# A helical minibinder against a bacterial ATP-binding protein

The site on this bacterial ATP-binding protein posed a mixed chemical problem. Exposed leucines, isoleucines and a phenylalanine lay beside glutamates and asparagines, so a binder had to cover nonpolar surface while accommodating groups that normally face water. All structures and binding effects described here were calculated, not measured, and may be mistaken.

Target sequence: MEKEIRISNNLNEIVVLASFIEELGEELSLPAETVMNINLALEEAVANIIMYAYPPKEQHIILLKVTSTEKQLIFLLTDKGASFDPTQVEEVDITLPIEERPIGGLGIFLIRSIMNEISYQRIDNENRLIMKKDI

Starting binder sequence: SKEKYERTKSILEDLLESFSKPVHDILMKHDADNGIHSPELSPGSQAFLDAFEARSRRRDQIVLDNVAAAQ

Computed backbone of the complex, before any changes:
Amino acid sequence: MEKEIRISNNLNEIVVLASFIEELGEELSLPAETVMNINLALEEAVANIIMYAYPPKEQHIILLKVTSTEKQLIFLLTDKGASFDPTQVEEVDITLPIEERPIGGLGIFLIRSIMNEISYQRIDNENRLIMKKDI
Amino acid sequence: SKEKYERTKSILEDLLESFSKPVHDILMKHDADNGIHSPELSPGSQAFLDAFEARSRRRDQIVLDNVAAAQ
Repeated sequence: MEKEIRISNNLNEIVVLASFIEELGEELSLPAETVMNINLALEEAVANIIMYAYPPKEQHIILLKVTSTEKQLIFLLTDKGASFDPTQVEEVDITLPIEERPIGGLGIFLIRSIMNEISYQRIDNENRLIMKKDI
Repeated sequence: SKEKYERTKSILEDLLESFSKPVHDILMKHDADNGIHSPELSPGSQAFLDAFEARSRRRDQIVLDNVAAAQ
């Protein structure tokens, strides 16, 4: 099975994304805990793109493609914004005061905790973030 | 519209509340993997949770401000 959703470069779209993932979970009969974890990881990933990949107030499209197999969900996020590799953001050191932590480090920590695999490519002026979740 | 603003606010509050358990569970596992076996989060993990919630509220407020500005 393969599905996709187009998300404009606007934080309001996180609400639309949450609904899309809830519907996917129902269609695939995923446990509620799995759906909540996926929503959390994808919200962090999409918010990072919106916050860091574009100049403020520019309109852009983020594409999320979801491929399901019997064993995995594969999420592909693509955008044509500025090059931004979230996997290279320094992981948060939870022993540091909150003021000293990298702004993006909370998100990548959560994404890596939830997803079994994460990889990034920059191809043809597109950012491609691939995240895989065992199901 | 005012109805859109209130509906969006409710959805965002529900989403943030729904993430509390997943984030807490992730942090408890992280503590255990680092040899900290306690019924409570370590101070560092508690600070992470507090930071996550604060950042989430700031992002939610940006969304609500955008809805208000769009009329």

The 71-residue binder met the target with two helices. Helix 1 ran from target V15 and A18, past L40, to F109 and I114. Helix 2 covered target L106 and L110, paired its arginines R55 and R59 with target E44, and continued to target L11 and N12. Each variant was made from, and compared with, the working design, meaning the best design up to that point.

## The nonpolar faces of the two helices

The first variant was G44N+F48E. Binder G44 had grazed target I94 and R101, while F48 had nestled among target V92, I94, L106, F109 and L110. The result was a large predicted loss, and the starting design was retained. No reliable binding arrangement emerged. Placing a carboxylate in such oily surroundings was probably costly, although this pair could not separate the two mutations.

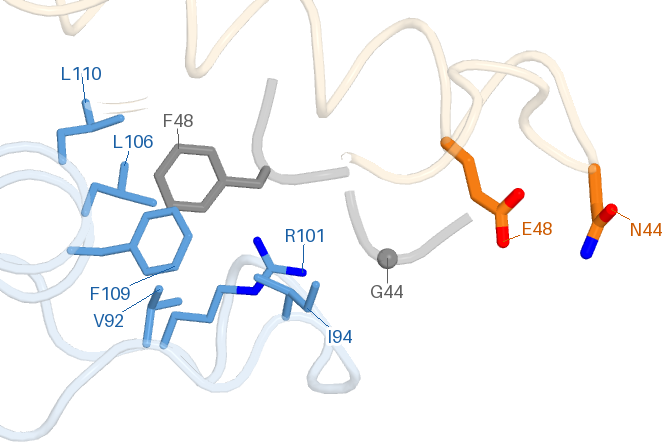
G44N+F48E overlaid on the earlier pose near target V92, I94, R101, L106, F109 and L110, with old side chains gray, new ones orange and target residues blue. In every panel, a dashed line is a polar contact in that particular model; the text counts only contacts that most of the models share.

In L15F+S45E, the replaced leucine had rested on target A18, and the serine had only brushed target I94. Predicted affinity decreased sharply, and the pair was dropped. Again the binder could not be placed with confidence. A rigid ring may have been too bulky opposite A18, or a charge unwelcome beside I94.

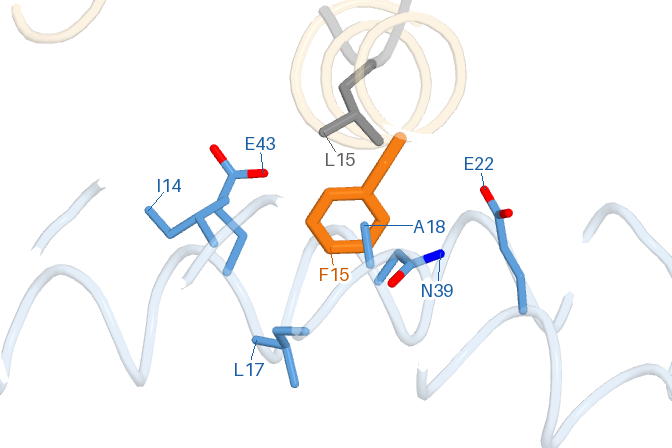
L15F overlaid on the earlier pose, with target I14, L17, A18, E22, N39 and E43.

## The middle of helix 1

S18V+F19Y altered adjacent binder residues: S18 had lightly touched target M36, and F19 had lain against target N39 and L40. The calculation strongly disfavored this variant, which was discarded. V18 pressed on M36 and Y19 kept the phenylalanine's partners, while binder R59 lost contact with target A47. These modest shifts did not explain so large an effect.

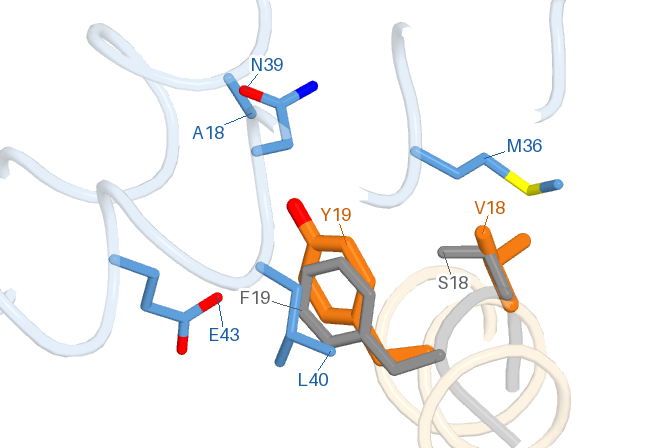
S18V+F19Y with target A18, M36, N39, L40 and E43.

F19Y was then made alone, adding a hydroxyl to the ring that lay on target N39 and L40. It gave a predicted gain and became the working design. Y19 preserved that packing and formed a hydrogen bond to target E43, although binder V23 drew away from target L40. The new bond may have helped in this background. The comparison also implicated S18V in the preceding loss, perhaps because branched valine fitted poorly in the helix beside target M36.

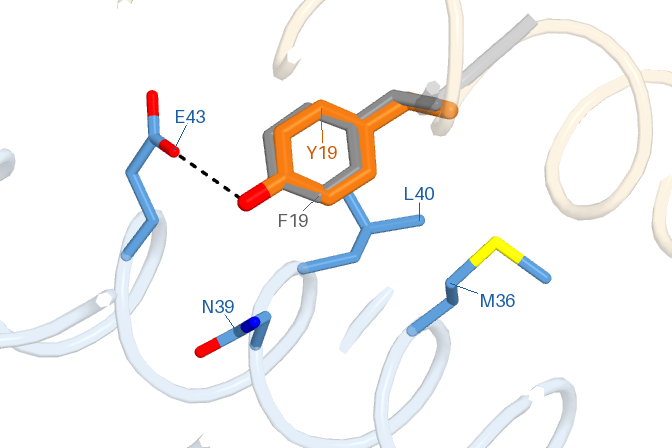
F19Y with target M36, N39, L40 and E43.

## The rim of the interface

V63I enlarged a helix 2 side chain that contacted target L11 and N12. It was predicted to be harmless but no improvement, so valine stayed. I63 met the same partners, and binder V23 lost its contact with target L110. The extra carbon apparently found little more to cover.

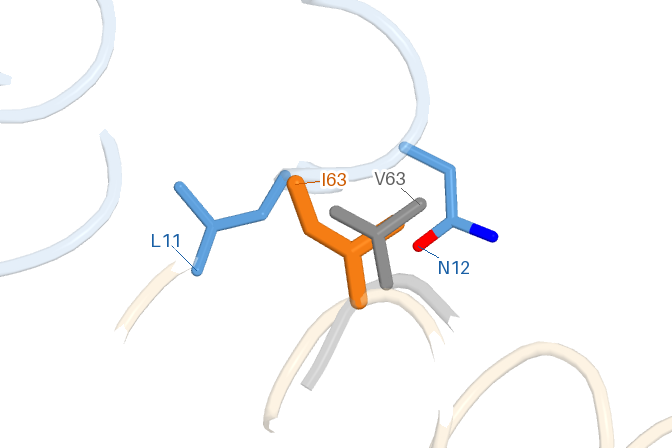
V63I with target L11 and N12.

P22Q+A47R changed two loosely engaged binder residues, P22 near target M36, N37 and L40, and A47 near target R101. Predicted affinity was essentially unchanged, and neither mutation was kept. Q22 and Y19 now leaned on target M36, and R47 reached target I98, but binder I26 left target L110. R47 also lay close to the positive charge of target R101, so added packing and repulsion may have offset each other.

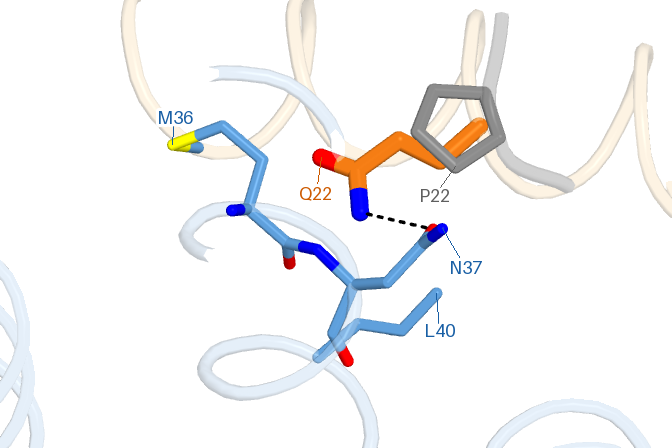
P22Q with target M36, N37 and L40.

D60K reversed the charge of a binder residue with no persistent target contact. The calculation was indifferent, and the working design stood. K60 likewise stayed clear of the target, which probably explained the small effect. Nearby, binder L12 and R59 picked up target I14, while R59 released target A47.

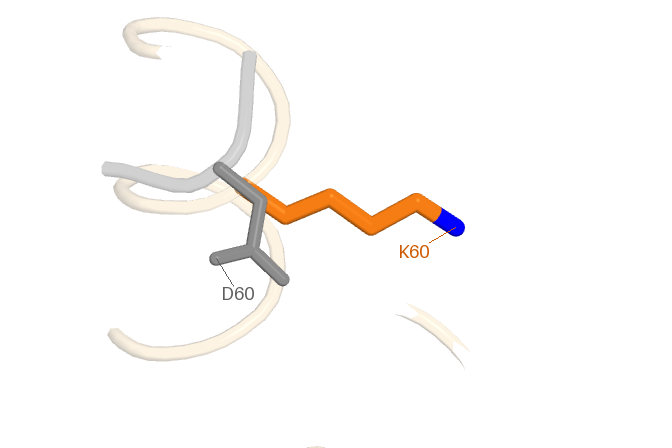
D60K, with no target residue near enough to be drawn.

P22S+D60K combined that charge reversal with replacement of the proline that skirted target M36, N37 and L40. This pair was predicted to be helpful, and both mutations were carried forward. S22 formed a hydrogen bond to target N37, and Y19 added one to target N39. Binder R59 gained target I14, and I26 lost target L110. Since D60K alone had been neutral, P22S was the likelier source of the gain. Serine's short polar side chain seemed to suit N37. Removing proline could also have eased the helix, though the earlier glutamine variant had done that without a net benefit.

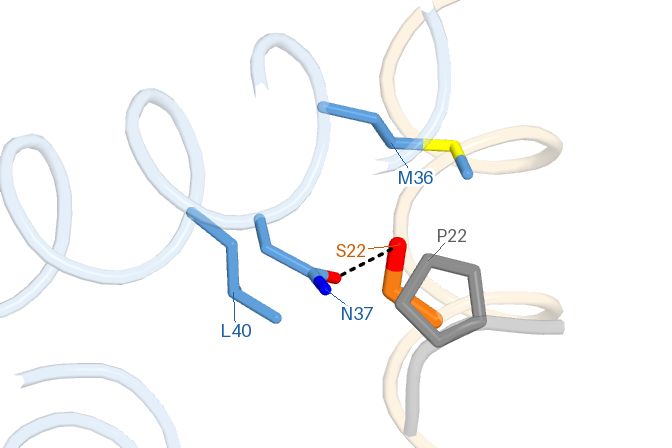
P22S with target M36, N37 and L40.

## The surface around target M36 and E43

S18G removed the side chain of a binder serine that by then rested against target M36. Predicted affinity increased, and this variant became the working design. G18 made only glancing contact with the methionine. Glycine usually destabilizes a helix, so the result, together with the earlier valine loss, suggested that space was tight here and that a smaller residue let the helix settle against the target.

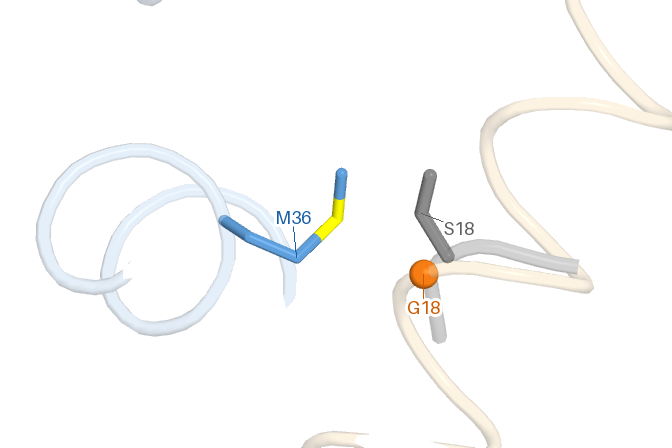
S18G with target M36.

Y19F reversed the earlier substitution. The tyrosine had covered target M36, N39, L40 and E43, with hydrogen bonds to N39 and E43. There was no clear predicted gain or loss, and tyrosine was retained. F19 kept all the packing without those bonds, and binder H30 gained contact with target I94. With the neighboring positions changed, the ring evidently sufficed, so the hydroxyl's earlier advantage seemed to depend on context.

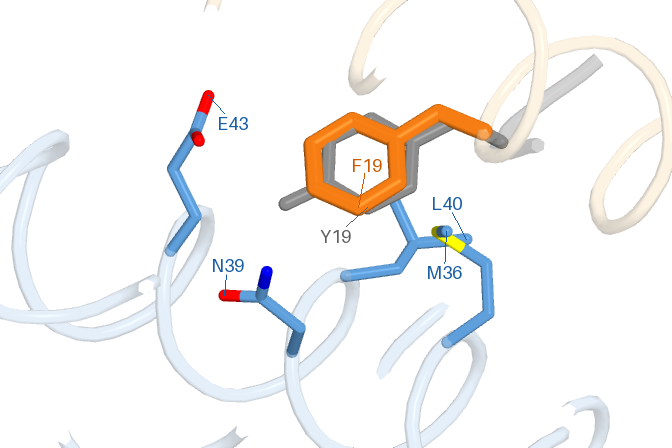
Y19F with target M36, N39, L40 and E43.

## Polar partners at the end and center of the site

N66E replaced a binder asparagine that touched target N12 and shared a hydrogen bond with it. The mutation was neutral in the calculation and was not adopted. E66 bonded to the backbone of N12 instead, and one polar contact plausibly stood in for the other.

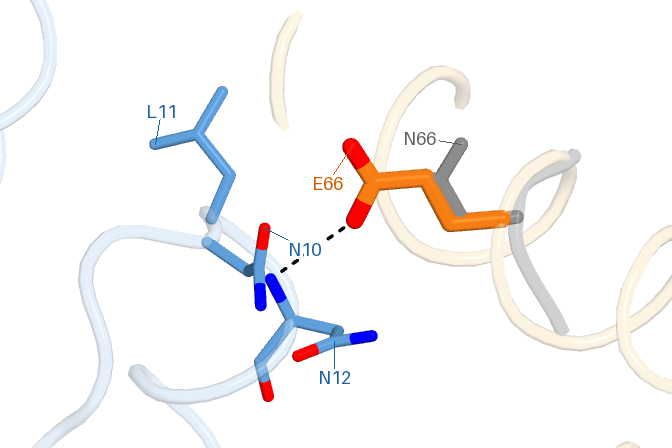
N66E with target N10, L11 and N12.

Y19E put an acid in place of the ring that spanned target M36, N39, L40 and E43. A predicted loss followed, leaving Y19 in place. Of those partners, E19 packed only against L40, and its charge sat near that of E43. Binder I26 also lost target F109 and S113. New contacts from binder V23, H30 and G44 did not compensate. Given that phenylalanine had been tolerated, reduced coverage and charge repulsion were likelier causes than the missing hydrogen bonds.

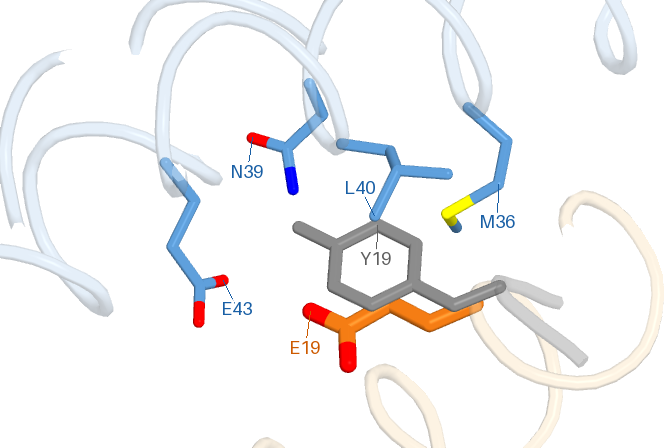
Y19E with target M36, N39, L40 and E43.

## The target loop and the helix bearing L11 and I14

G44N was next made by itself, at the binder glycine that just reached target I94. Predicted affinity held steady, and glycine was kept. N44 lay against target T95 and bonded to its backbone, while its own backbone bonded to target R101. Binder H30 gained target I94, but I26 lost target F109. This tolerance pointed to F48E as the main cause of the first variant's large loss, although the background had since changed.

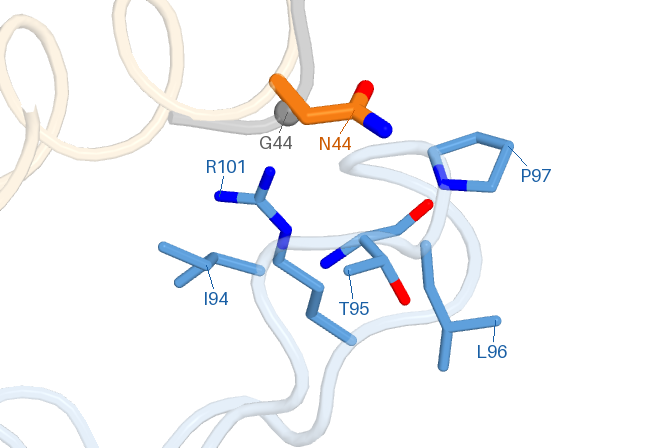
G44N with target I94, T95, L96, P97 and R101.

L12F introduced a ring where the binder leucine had covered target I14 and V15. It was neither favored nor disfavored by the calculation and was set aside. F12 held the same partners and a few contacts appeared elsewhere, but binder I11 and L15 lifted off target V15 and A18, respectively. The added bulk appeared to redistribute packing without improving it.

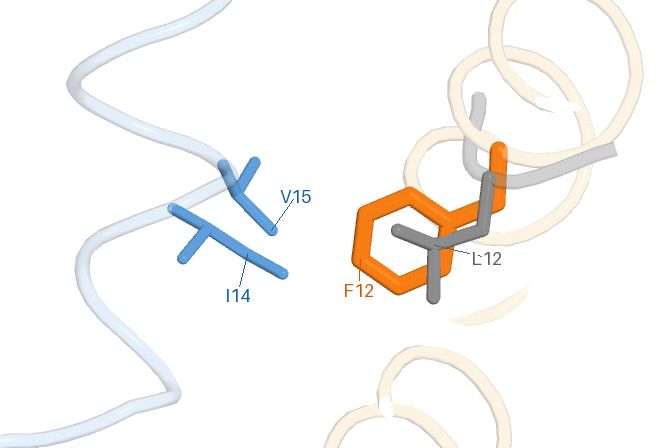
L12F with target I14 and V15.

V23T+N66L made one binder position more polar and another less so. V23 had contacted target L110, and N66 had been hydrogen-bonded to target N12. The pair was predicted to be harmless, with no advantage, and was not kept. T23 still touched L110, while L66 traded the bond for packing on target L11 and N12. Binder L12 lost target I14, and Y19 lost its bond to target N39. Threonine's resemblance to valine may have preserved the fit, but opposing effects could not be excluded.

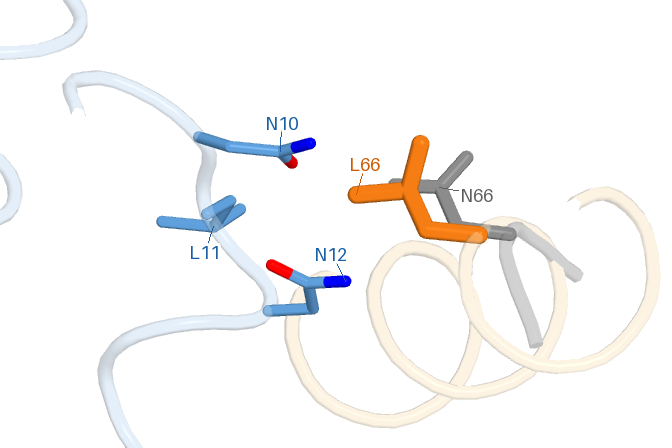
N66L with target N10, L11 and N12.

## The arginines of helix 2

R58E reversed a binder charge that lay at the fringe of target I98 and E99. Predicted affinity scarcely moved, and arginine remained. E58 made no lasting target contact, while binder H30 again met target I94. The position was probably too exposed to solvent for its charge to matter much.

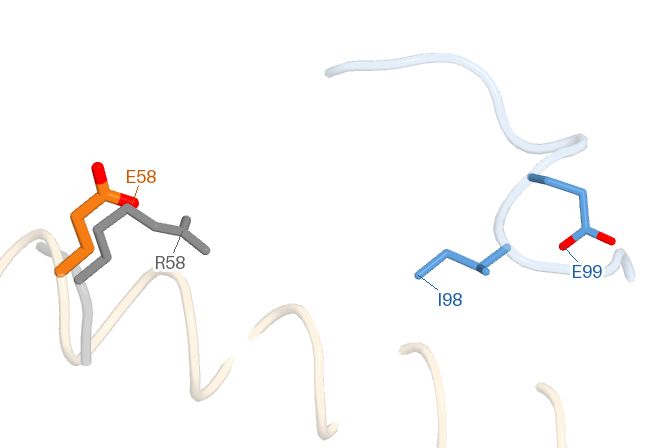
R58E with target I98 and E99.

R59Y replaced the adjacent arginine, which had lain along target L11 and I14 and formed salt bridges with target E43 and E44. The mutation was predicted to be harmful and was rejected. Y59 contacted target L11 and M51 but gave up I14 and the salt bridges. Binder L12 also lost target I14, and Y19 its bond to target N39, despite new contacts from H30 and G44. An uncharged ring probably could not match arginine's combination of a long packing surface and a positive tip.

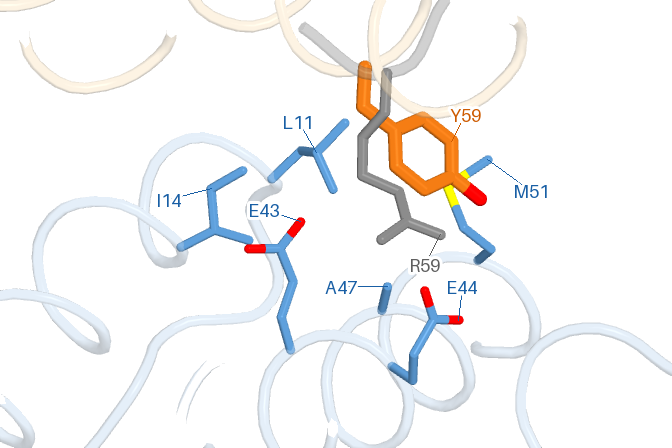
R59Y with target L11, I14, E43, E44, A47 and M51.

## The complete interface

The best design carried S18G+F19Y+P22S+D60K. It showed a large predicted gain over the start, and its interface was modelled with confidence.

Final binder sequence: SKEKYERTKSILEDLLEGYSKSVHDILMKHDADNGIHSPELSPGSQAFLDAFEARSRRRKQIVLDNVAAAQ

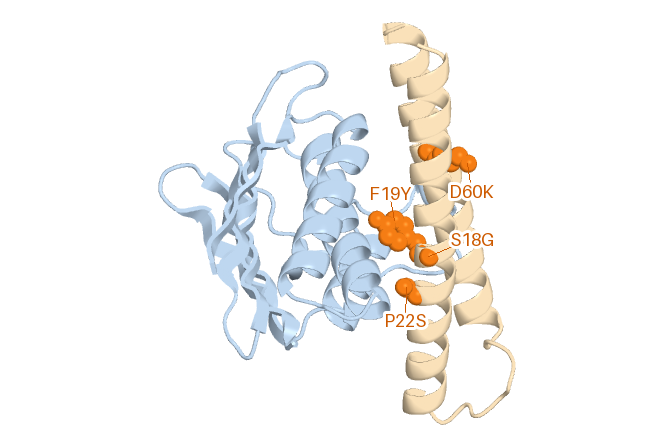
The final complex, with the target pale blue, the binder pale orange and the side chains that differ from the start shown as orange spheres.

Overall, the predictions favored a large hydrophobic residue at binder position 48, against target V92, L106, F109 and L110, and an aromatic ring at 19, across target M36, N39, L40 and E43. They favored arginine at 59 beside target E43 and E44, glycine at 18 opposite target M36, and probably serine at 22 for target N37. Binder I26, L27, F52 and R55 supplied further packing, and R55 a salt bridge to target E44, but these were never varied.

The changes to avoid, according to the calculations, were an acid at 19, loss of the arginine at 59 and, by inference from paired mutations, an acid at 48 or valine at 18. L15F+S45E was also strongly disfavored, with the responsible mutation unresolved. Binder positions 12, 44, 58, 60, 63 and 66 tolerated the substitutions tried, but extra bulk or new contacts there brought no predicted benefit on their own.